The target was a bacterial DUF488 domain-containing protein.

Target sequence: MSRQKTKIELARAYDASAPAGQYRVLIDRIWPRGVKKEELKIDVWKKDLAPSTELRKWFNHDSERWDEFRKRYFEELDGRENEVAELLEASGGKVILLLYGAKDEQHNQAVALKQWIEQNTTSRRNA

Starting minibinder sequence: MSENTRAFYLLAMRMGRRAAKNPKYRPEIRRLMRQMERAYRAGDAAEMRRVFREMARPVRKAQQ

Here is the predicted structure of the unmutated complex.
Amino acid sequence: MSRQKTKIELARAYDASAPAGQYRVLIDRIWPRGVKKEELKIDVWKKDLAPSTELRKWFNHDSERWDEFRKRYFEELDGRENEVAELLEASGGKVILLLYGAKDEQHNQAVALKQWIEQNTTSRRNA
Amino acid sequence: MSENTRAFYLLAMRMGRRAAKNPKYRPEIRRLMRQMERAYRAGDAAEMRRVFREMARPVRKAQQ
């Protein structure tokens, strides 16, 4: 509680009017339809951190499946620690902005990835 | 050092601990983890990056 965590912010790609100075990371497997690169201005496209195609299709934006989606996505992320570590290193101390295409701002992969990073980058395991 | 650098360090060390459960790669991984810890204590981000890149192969192989 008193220790400062990594600063991770979330924004829909379709609504992004991002402040300067953030490290901007797209975590969709497919580029958001109708969004121009010059408008989104990502620093990196981390397709391999997006949920698998199978998991995304199974979830199908169904909020009743959110808890199970999070569990399965966390399992996928446990196998992708290298890619998350690369993202943290590359951010250079900037606030990380996770960009996503989903309409549901509370039940999407960006929310889950932020939670996974926060849970896996603290020194206190038994808190 | 930045909070993101600390998070990078902590995640890299978690990766190493998991991979070191495979005894075939344990000595190499533990050596690299010690190098990472020294680089972190020294505030040497470039050395941290170099060590992390060296860890990628043995960590991947340990997880086959």

All structures and outcomes here were computed, and none was measured in an experiment.

The first round made the edits S2V/L11M. The binder's Ser2, in its opening loop, had grazed target Gly93, while Leu11, in helix 1, had rested against target Glu81, Val84, Ala85 and Trp116. In the predictions, the change seemed to help, and this design became the incumbent. Val2 brushed target Gly92 and Gly93, Met11 kept leucine's partners and added target Leu88, and binder Arg18 gained a salt bridge to target Asp78. The longer, flexible methionine may have filled this largely nonpolar patch better, although neither edit was tested alone.

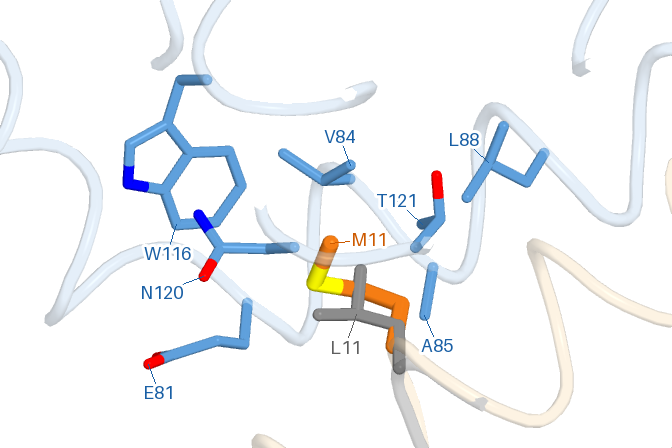
L11M, with the old side chain in gray, the new one in orange and target residues, including Glu81, Val84, Ala85, Leu88 and Trp116, in blue. These views use one predicted model apiece and draw its polar contacts as dashes; some don't hold up in repeat predictions, and the text doesn't count them.

Round two tried E3D in the opening loop, where Glu3 had lain against target Lys7 and formed a salt bridge with it. The thing to know about E3D is that it weakened the predicted interaction. Asp3 found no steady partner, binder Asn4 lost its hydrogen bond to the backbone of target Lys94, and the recently gained contacts with target Leu88 and Asp78 disappeared. An unpaired charge held closer to the backbone may have unsettled the start of helix 1.

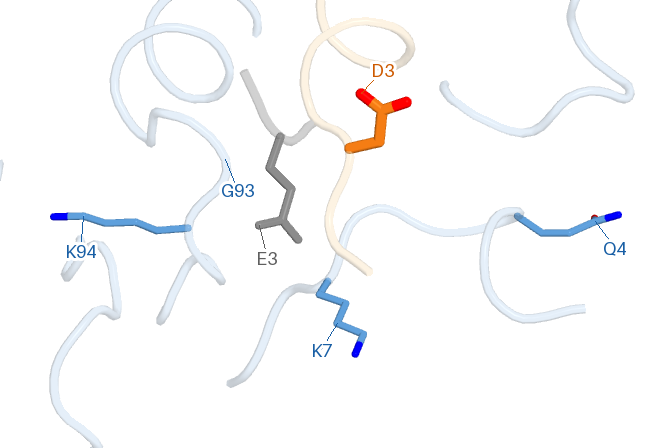
E3D beside target Gln4, Lys7, Gly93 and Lys94.

In round three, N4Y replaced a helix 1 asparagine that had hydrogen-bonded to target Ser91 and the backbone of Lys94. The binder bearing N4Y underperformed the incumbent in the predictions. Tyr4 lay against target Gly92 and Gly93 without either bond. Binder Glu3 picked up target Lys5, but binder Ala7 lost target Leu88. A bulky ring probably could not reproduce the short-range hydrogen bonding of a small amide.

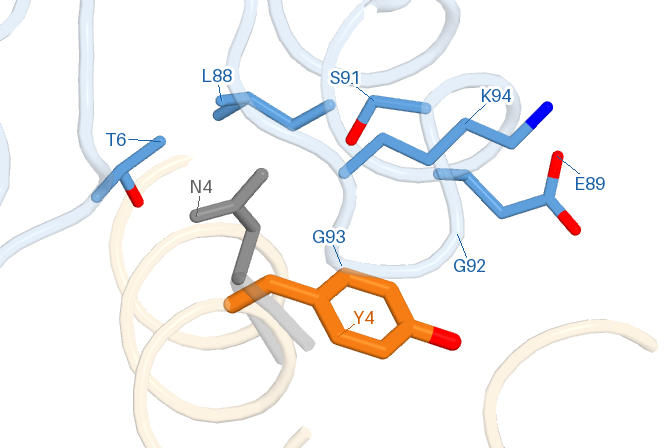
N4Y among target residues including Ser91, Gly92, Gly93 and Lys94.

Round four combined E3S/F8V. Glu3 had paired with target Lys7, and Phe8, in helix 1, had covered target Ala85 and Glu89. One would expect this variant to bind far more weakly than the incumbent. Ser3 held no steady contact, and Val8 touched target Leu88 instead. Binder Ala7 and Met11 both lost that leucine, while Asn4 gained it but gave up its bond to target Lys94. Valine was plausibly too small to replace the ring, though the two edits' effects could not be separated.

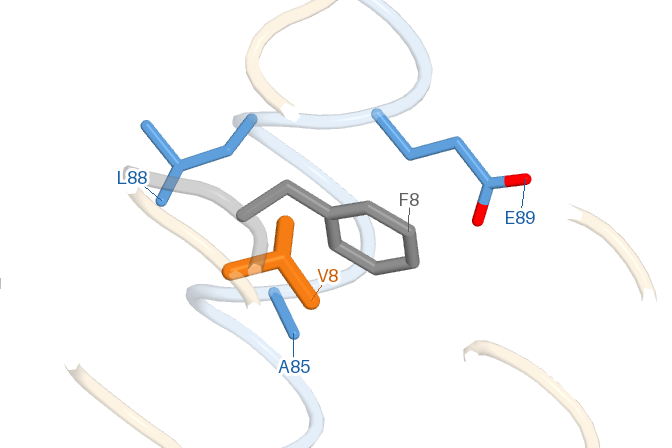
F8V with target Ala85, Leu88 and Glu89.

Round five made M11Q, at the residue nestled among target Glu81, Val84, Ala85, Leu88 and Trp116. Set against the incumbent, the variant was found to be far inferior in computed binding. It could not be placed reliably on the target, so its contacts were unknown. Glutamine is about as long as methionine, which suggests that the trouble lay in burying a polar amide against nonpolar side chains.

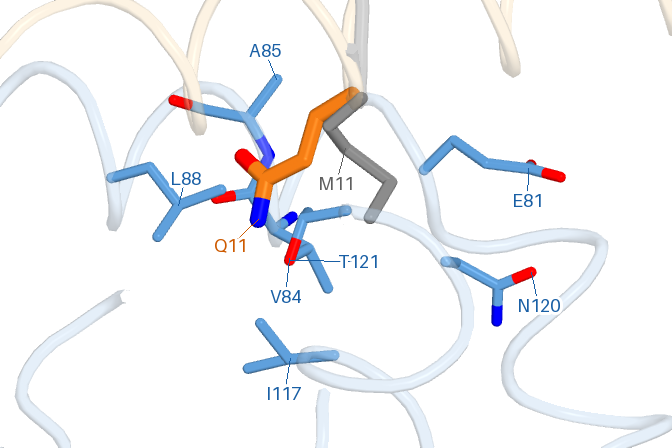
M11Q laid onto the earlier design's pose, near target residues including Val84, Ala85, Leu88 and Ile117.

Round six introduced R14K/F52K. Arg14, in helix 1, had formed salt bridges with target Asp78 and Glu81 and a hydrogen bond with Asn120. Phe52, in helix 3, had leaned on target Asn82, Ala85 and Glu86. The change seemed to hurt predicted binding. Lys14 kept both bridges but lost the hydrogen bond, while Lys52 bonded to target Asn82 and paired with Glu86. The binder shifted, gaining contacts through its first two residues and losing some at Asn4, Met11 and Arg18. The new polar pairings apparently did not repay that disturbance.

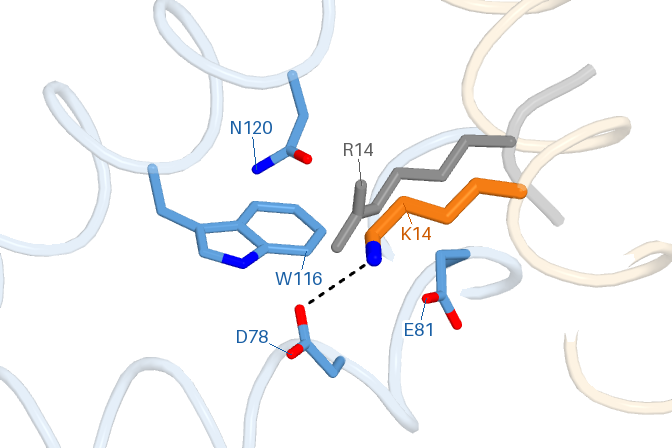
R14K with target Asp78, Glu81, Trp116 and Asn120.

Round seven tested A56L, at a helix 3 alanine that had made no lasting contact with the target. The thing to know about A56L is that it strengthened the modelled interaction, so it joined S2V/L11M in the incumbent. Leu56 only skimmed target Asn82 and Glu86. It may have extended the edge of the interface or supported binder Phe52 one turn away, but such light contacts did not fully explain the gain.

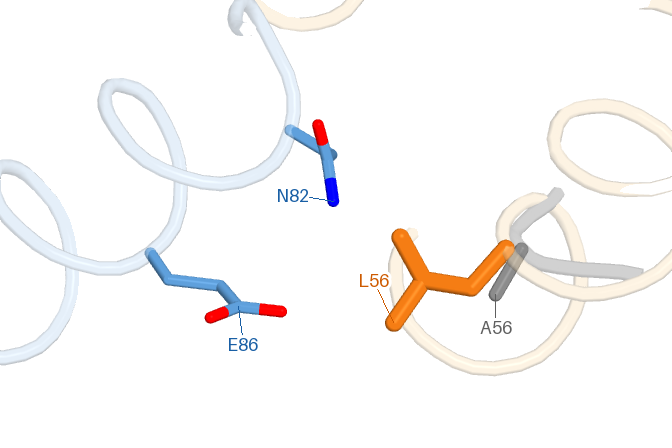
A56L beside target Asn82 and Glu86.

In round eight, F52A removed a ring that had sat against target Ala85 and Glu86. The binder bearing F52A fell far short of the incumbent in the predictions. Ala52 had no stable contact, and binder Glu3 lost a backbone hydrogen bond to target Thr6. Binder Leu56 settled against target Asn82, and binder Arg14 against target Trp116, but these gains presumably could not replace the ring's broad packing surface.

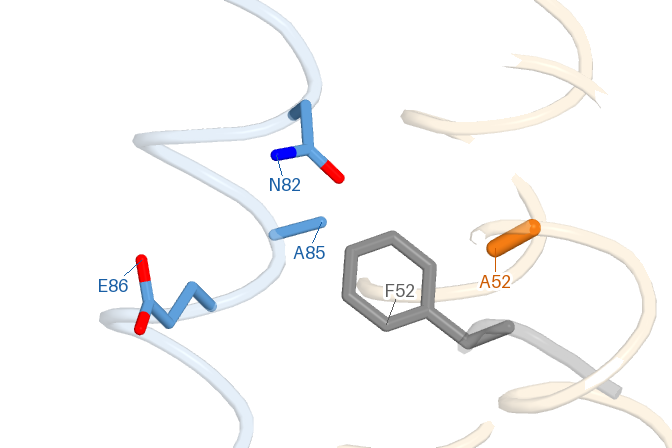
F52A with target Asn82, Ala85 and Glu86.

Round nine made A12S/R18F in helix 1. Ala12 had just reached target Ala85, whereas Arg18 had lain against target Asp78, bonded to its backbone and formed a salt bridge with Glu81. One would expect this variant to bind much more weakly than the incumbent. The binder adopted a different pose, with Ser12 bonded to the backbone of target Thr122 and Phe18 lacking a steady partner. Losing a positive charge beside the acidic patch was a likely cause, though the serine may have contributed.

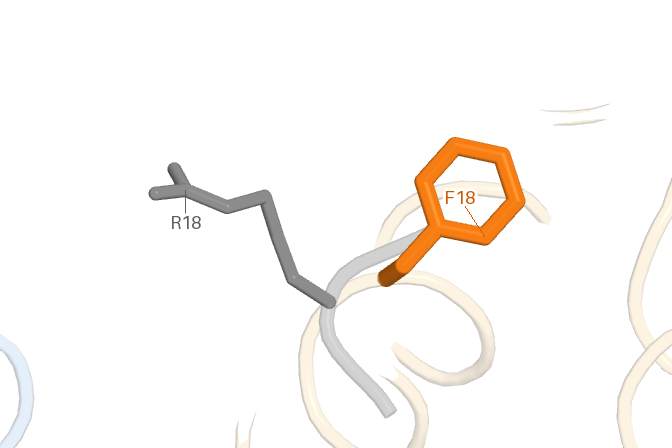
R18F, with the old binder laid onto the new pose and no target residue close enough to draw.

Round ten tried L56F, at the leucine that had skimmed target Asn82 and Glu86. Compared with the incumbent, the variant proved far inferior in predicted binding. Phe56 grazed only Asn82. Farther away, binder Glu3 and Asn4 lost hydrogen bonds to target Thr6 and binder Leu10 lost target Thr121, although Asn4 gained a bond to the backbone of target Lys7. The larger, rigid ring may have fitted this edge poorly and altered how helix 1 sat.

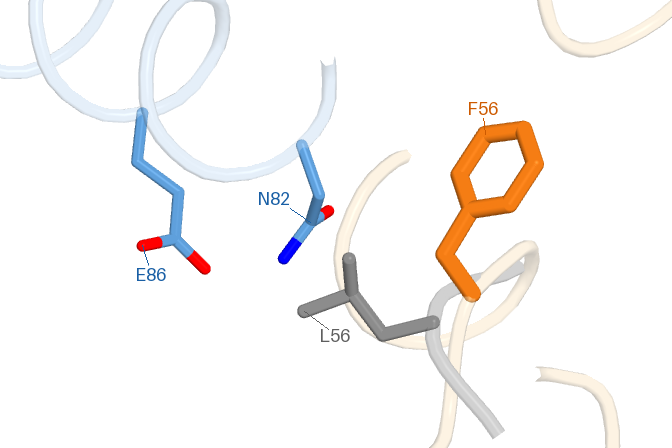
L56F beside target Asn82 and Glu86.

Round eleven paired M11L/F52H. Met11 had occupied the patch around target Val84, Leu88 and Trp116, and Phe52 had covered target Ala85 and Glu86. The change seemed to hurt modelled binding badly. Leu11 touched target Thr121 but missed Leu88, as did binder Ala7, and His52 traded its packing for a hydrogen bond to target Asn82. Poorer nonpolar contact at either position, or both, could have accounted for the drop.

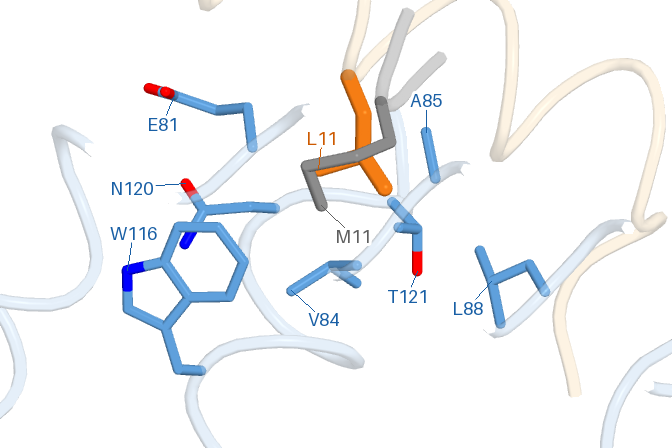
M11L among target residues including Val84, Leu88, Trp116 and Thr121.

In round twelve, M15N changed a helix 1 methionine that had lain along target Glu81 and Asn82. The thing to know about M15N is that it greatly weakened the predicted interaction. No trustworthy pose emerged. Even polar target residues offer carbon atoms to pack against, and asparagine was perhaps too short and polar to use them. It is also less favorable in a helix.

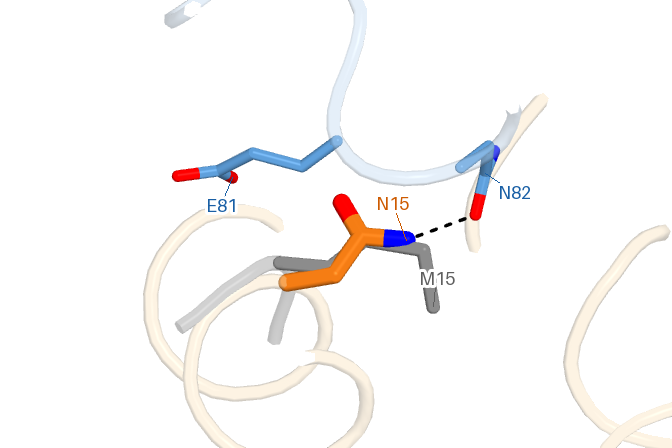
M15N with target Glu81 and Asn82.

Round thirteen made E3A. In the incumbent, Glu3 had rested on target Lys5 and used its backbone to hydrogen-bond with Thr6. The binder bearing E3A outperformed the incumbent in the predictions, and the edit was carried forward. Ala3 only brushed target Gln4, Lys5, Thr6 and Gly93, so its contacts did not explain the improvement. A small, uncharged, helix-friendly residue may have helped the neighboring Asn4 settle into place.

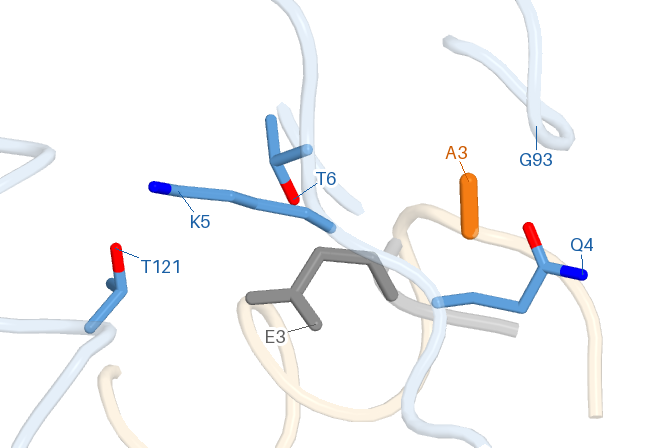
E3A near target residues including Gln4, Lys5, Thr6 and Gly93.

Round fourteen applied N4Y to this new incumbent, in which Asn4 had hydrogen-bonded to target Thr6, Ser91 and the backbone of Lys94. One would expect the variant to hold the target far less tightly. Tyr4 touched target Thr6, Gly92 and Gly93 but made none of those bonds, and binder Ala7, Phe8 and Arg18 each lost a contact. New links from binder Arg60 and Gln63 to target Glu86 and Asn82, respectively, apparently could not make up for the missing amide.

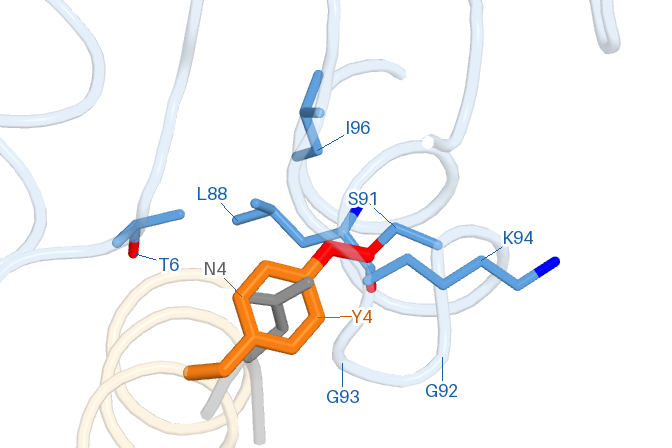
N4Y among target residues including Thr6, Ser91, Gly92, Gly93 and Lys94.

Round fifteen introduced M1Q/E37A, in the opening loop and helix 2, where neither old residue had engaged the target steadily. Set against the incumbent, the variant was about the same in computed binding, and it was not kept. Neither Gln1 nor Ala37 found a lasting partner, which probably explained the lack of effect.

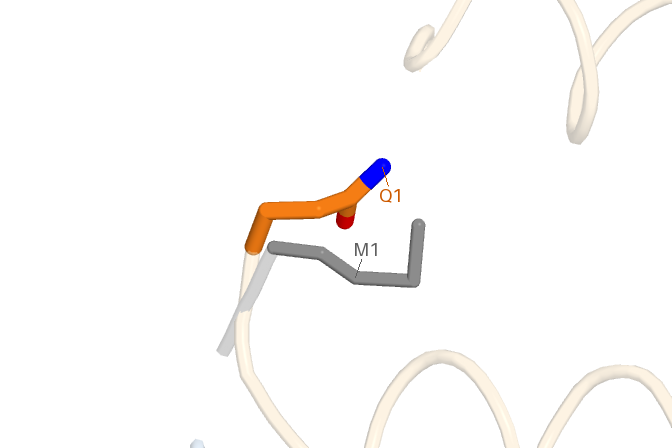
M1Q, with no target residue close enough to draw.

Round sixteen tested R38K, at a helix 2 arginine that had no regular contact with the target. The change seemed to do next to nothing to predicted binding, and the incumbent stayed. Lys38 likewise made no steady contact, so exchanging one positive side chain for another presumably left the interface undisturbed.

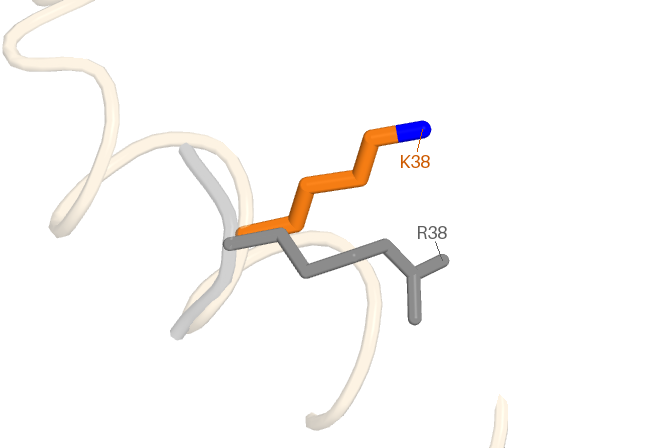
R38K, with no target residue near enough to be shown.

Round seventeen combined N4Y/V59I. Asn4 had bonded to target Thr6, Ser91 and Lys94, while Val59, in helix 3, had no consistent target partner. The thing to know about this pair is that it sharply weakened the modelled interaction. Tyr4 rested only on target Gly93, and Ile59 remained unengaged. Binder Ala7 gained target Thr6, but Met11 lost target Val84, and Arg14 and Arg18 each lost a contact with target Asp78. Given its effect alone, N4Y was the likelier cause.

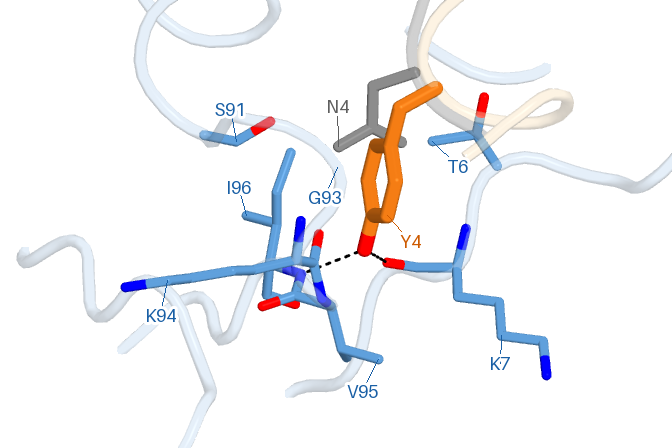
N4Y near target residues including Thr6, Ser91, Gly93 and Lys94.

The best design overall carried S2V/E3A/L11M/A56L. It was predicted to bind far better than the starting design, and its interface was modelled with confidence.

Final sequence: MVANTRAFYLMAMRMGRRAAKNPKYRPEIRRLMRQMERAYRAGDAAEMRRVFREMLRPVRKAQQ

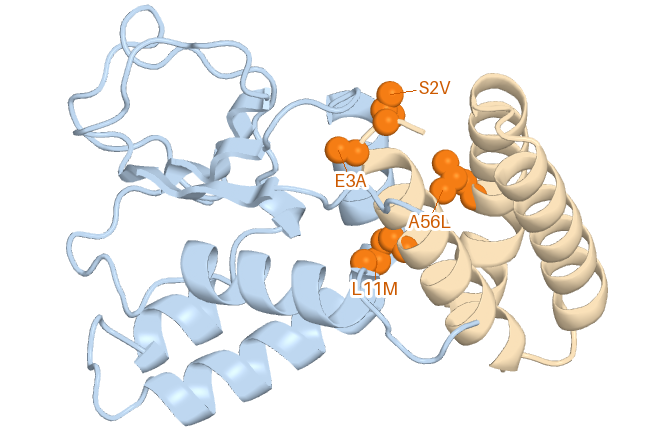
The whole final complex, with the target in pale blue, the binder in pale orange and the side chains that differ from the start as orange spheres.

The predictions favor a binder whose helix 1 lays a nonpolar face on target Val84, Ala85, Leu88, Trp116 and Thr121. Binder Ala7, Phe8, Leu10 and Met11 supplied that face, and Met15 extended it over target Glu81 and Asn82. Polar anchors are favored at both ends: a compact asparagine at binder position 4 for target Thr6, Ser91 and Lys94, and arginines at 14 and 18 for the target's acidic Asp78 and Glu81. On binder helix 3, the preference is for phenylalanine at 52 and a medium-sized leucine at 56. Binder Arg49 paired with target Glu89 but was never varied. Alanine did best at binder position 3, while the edits at 1, 37 and 38 mattered little.

The predictions argue against aspartate at binder position 3, bulky rings at 4 or 56, polar amides at 11 or 15, and removing the ring at 52. On the less certain evidence of paired edits, they also discourage shrinking Phe8 or replacing Arg14 or Arg18.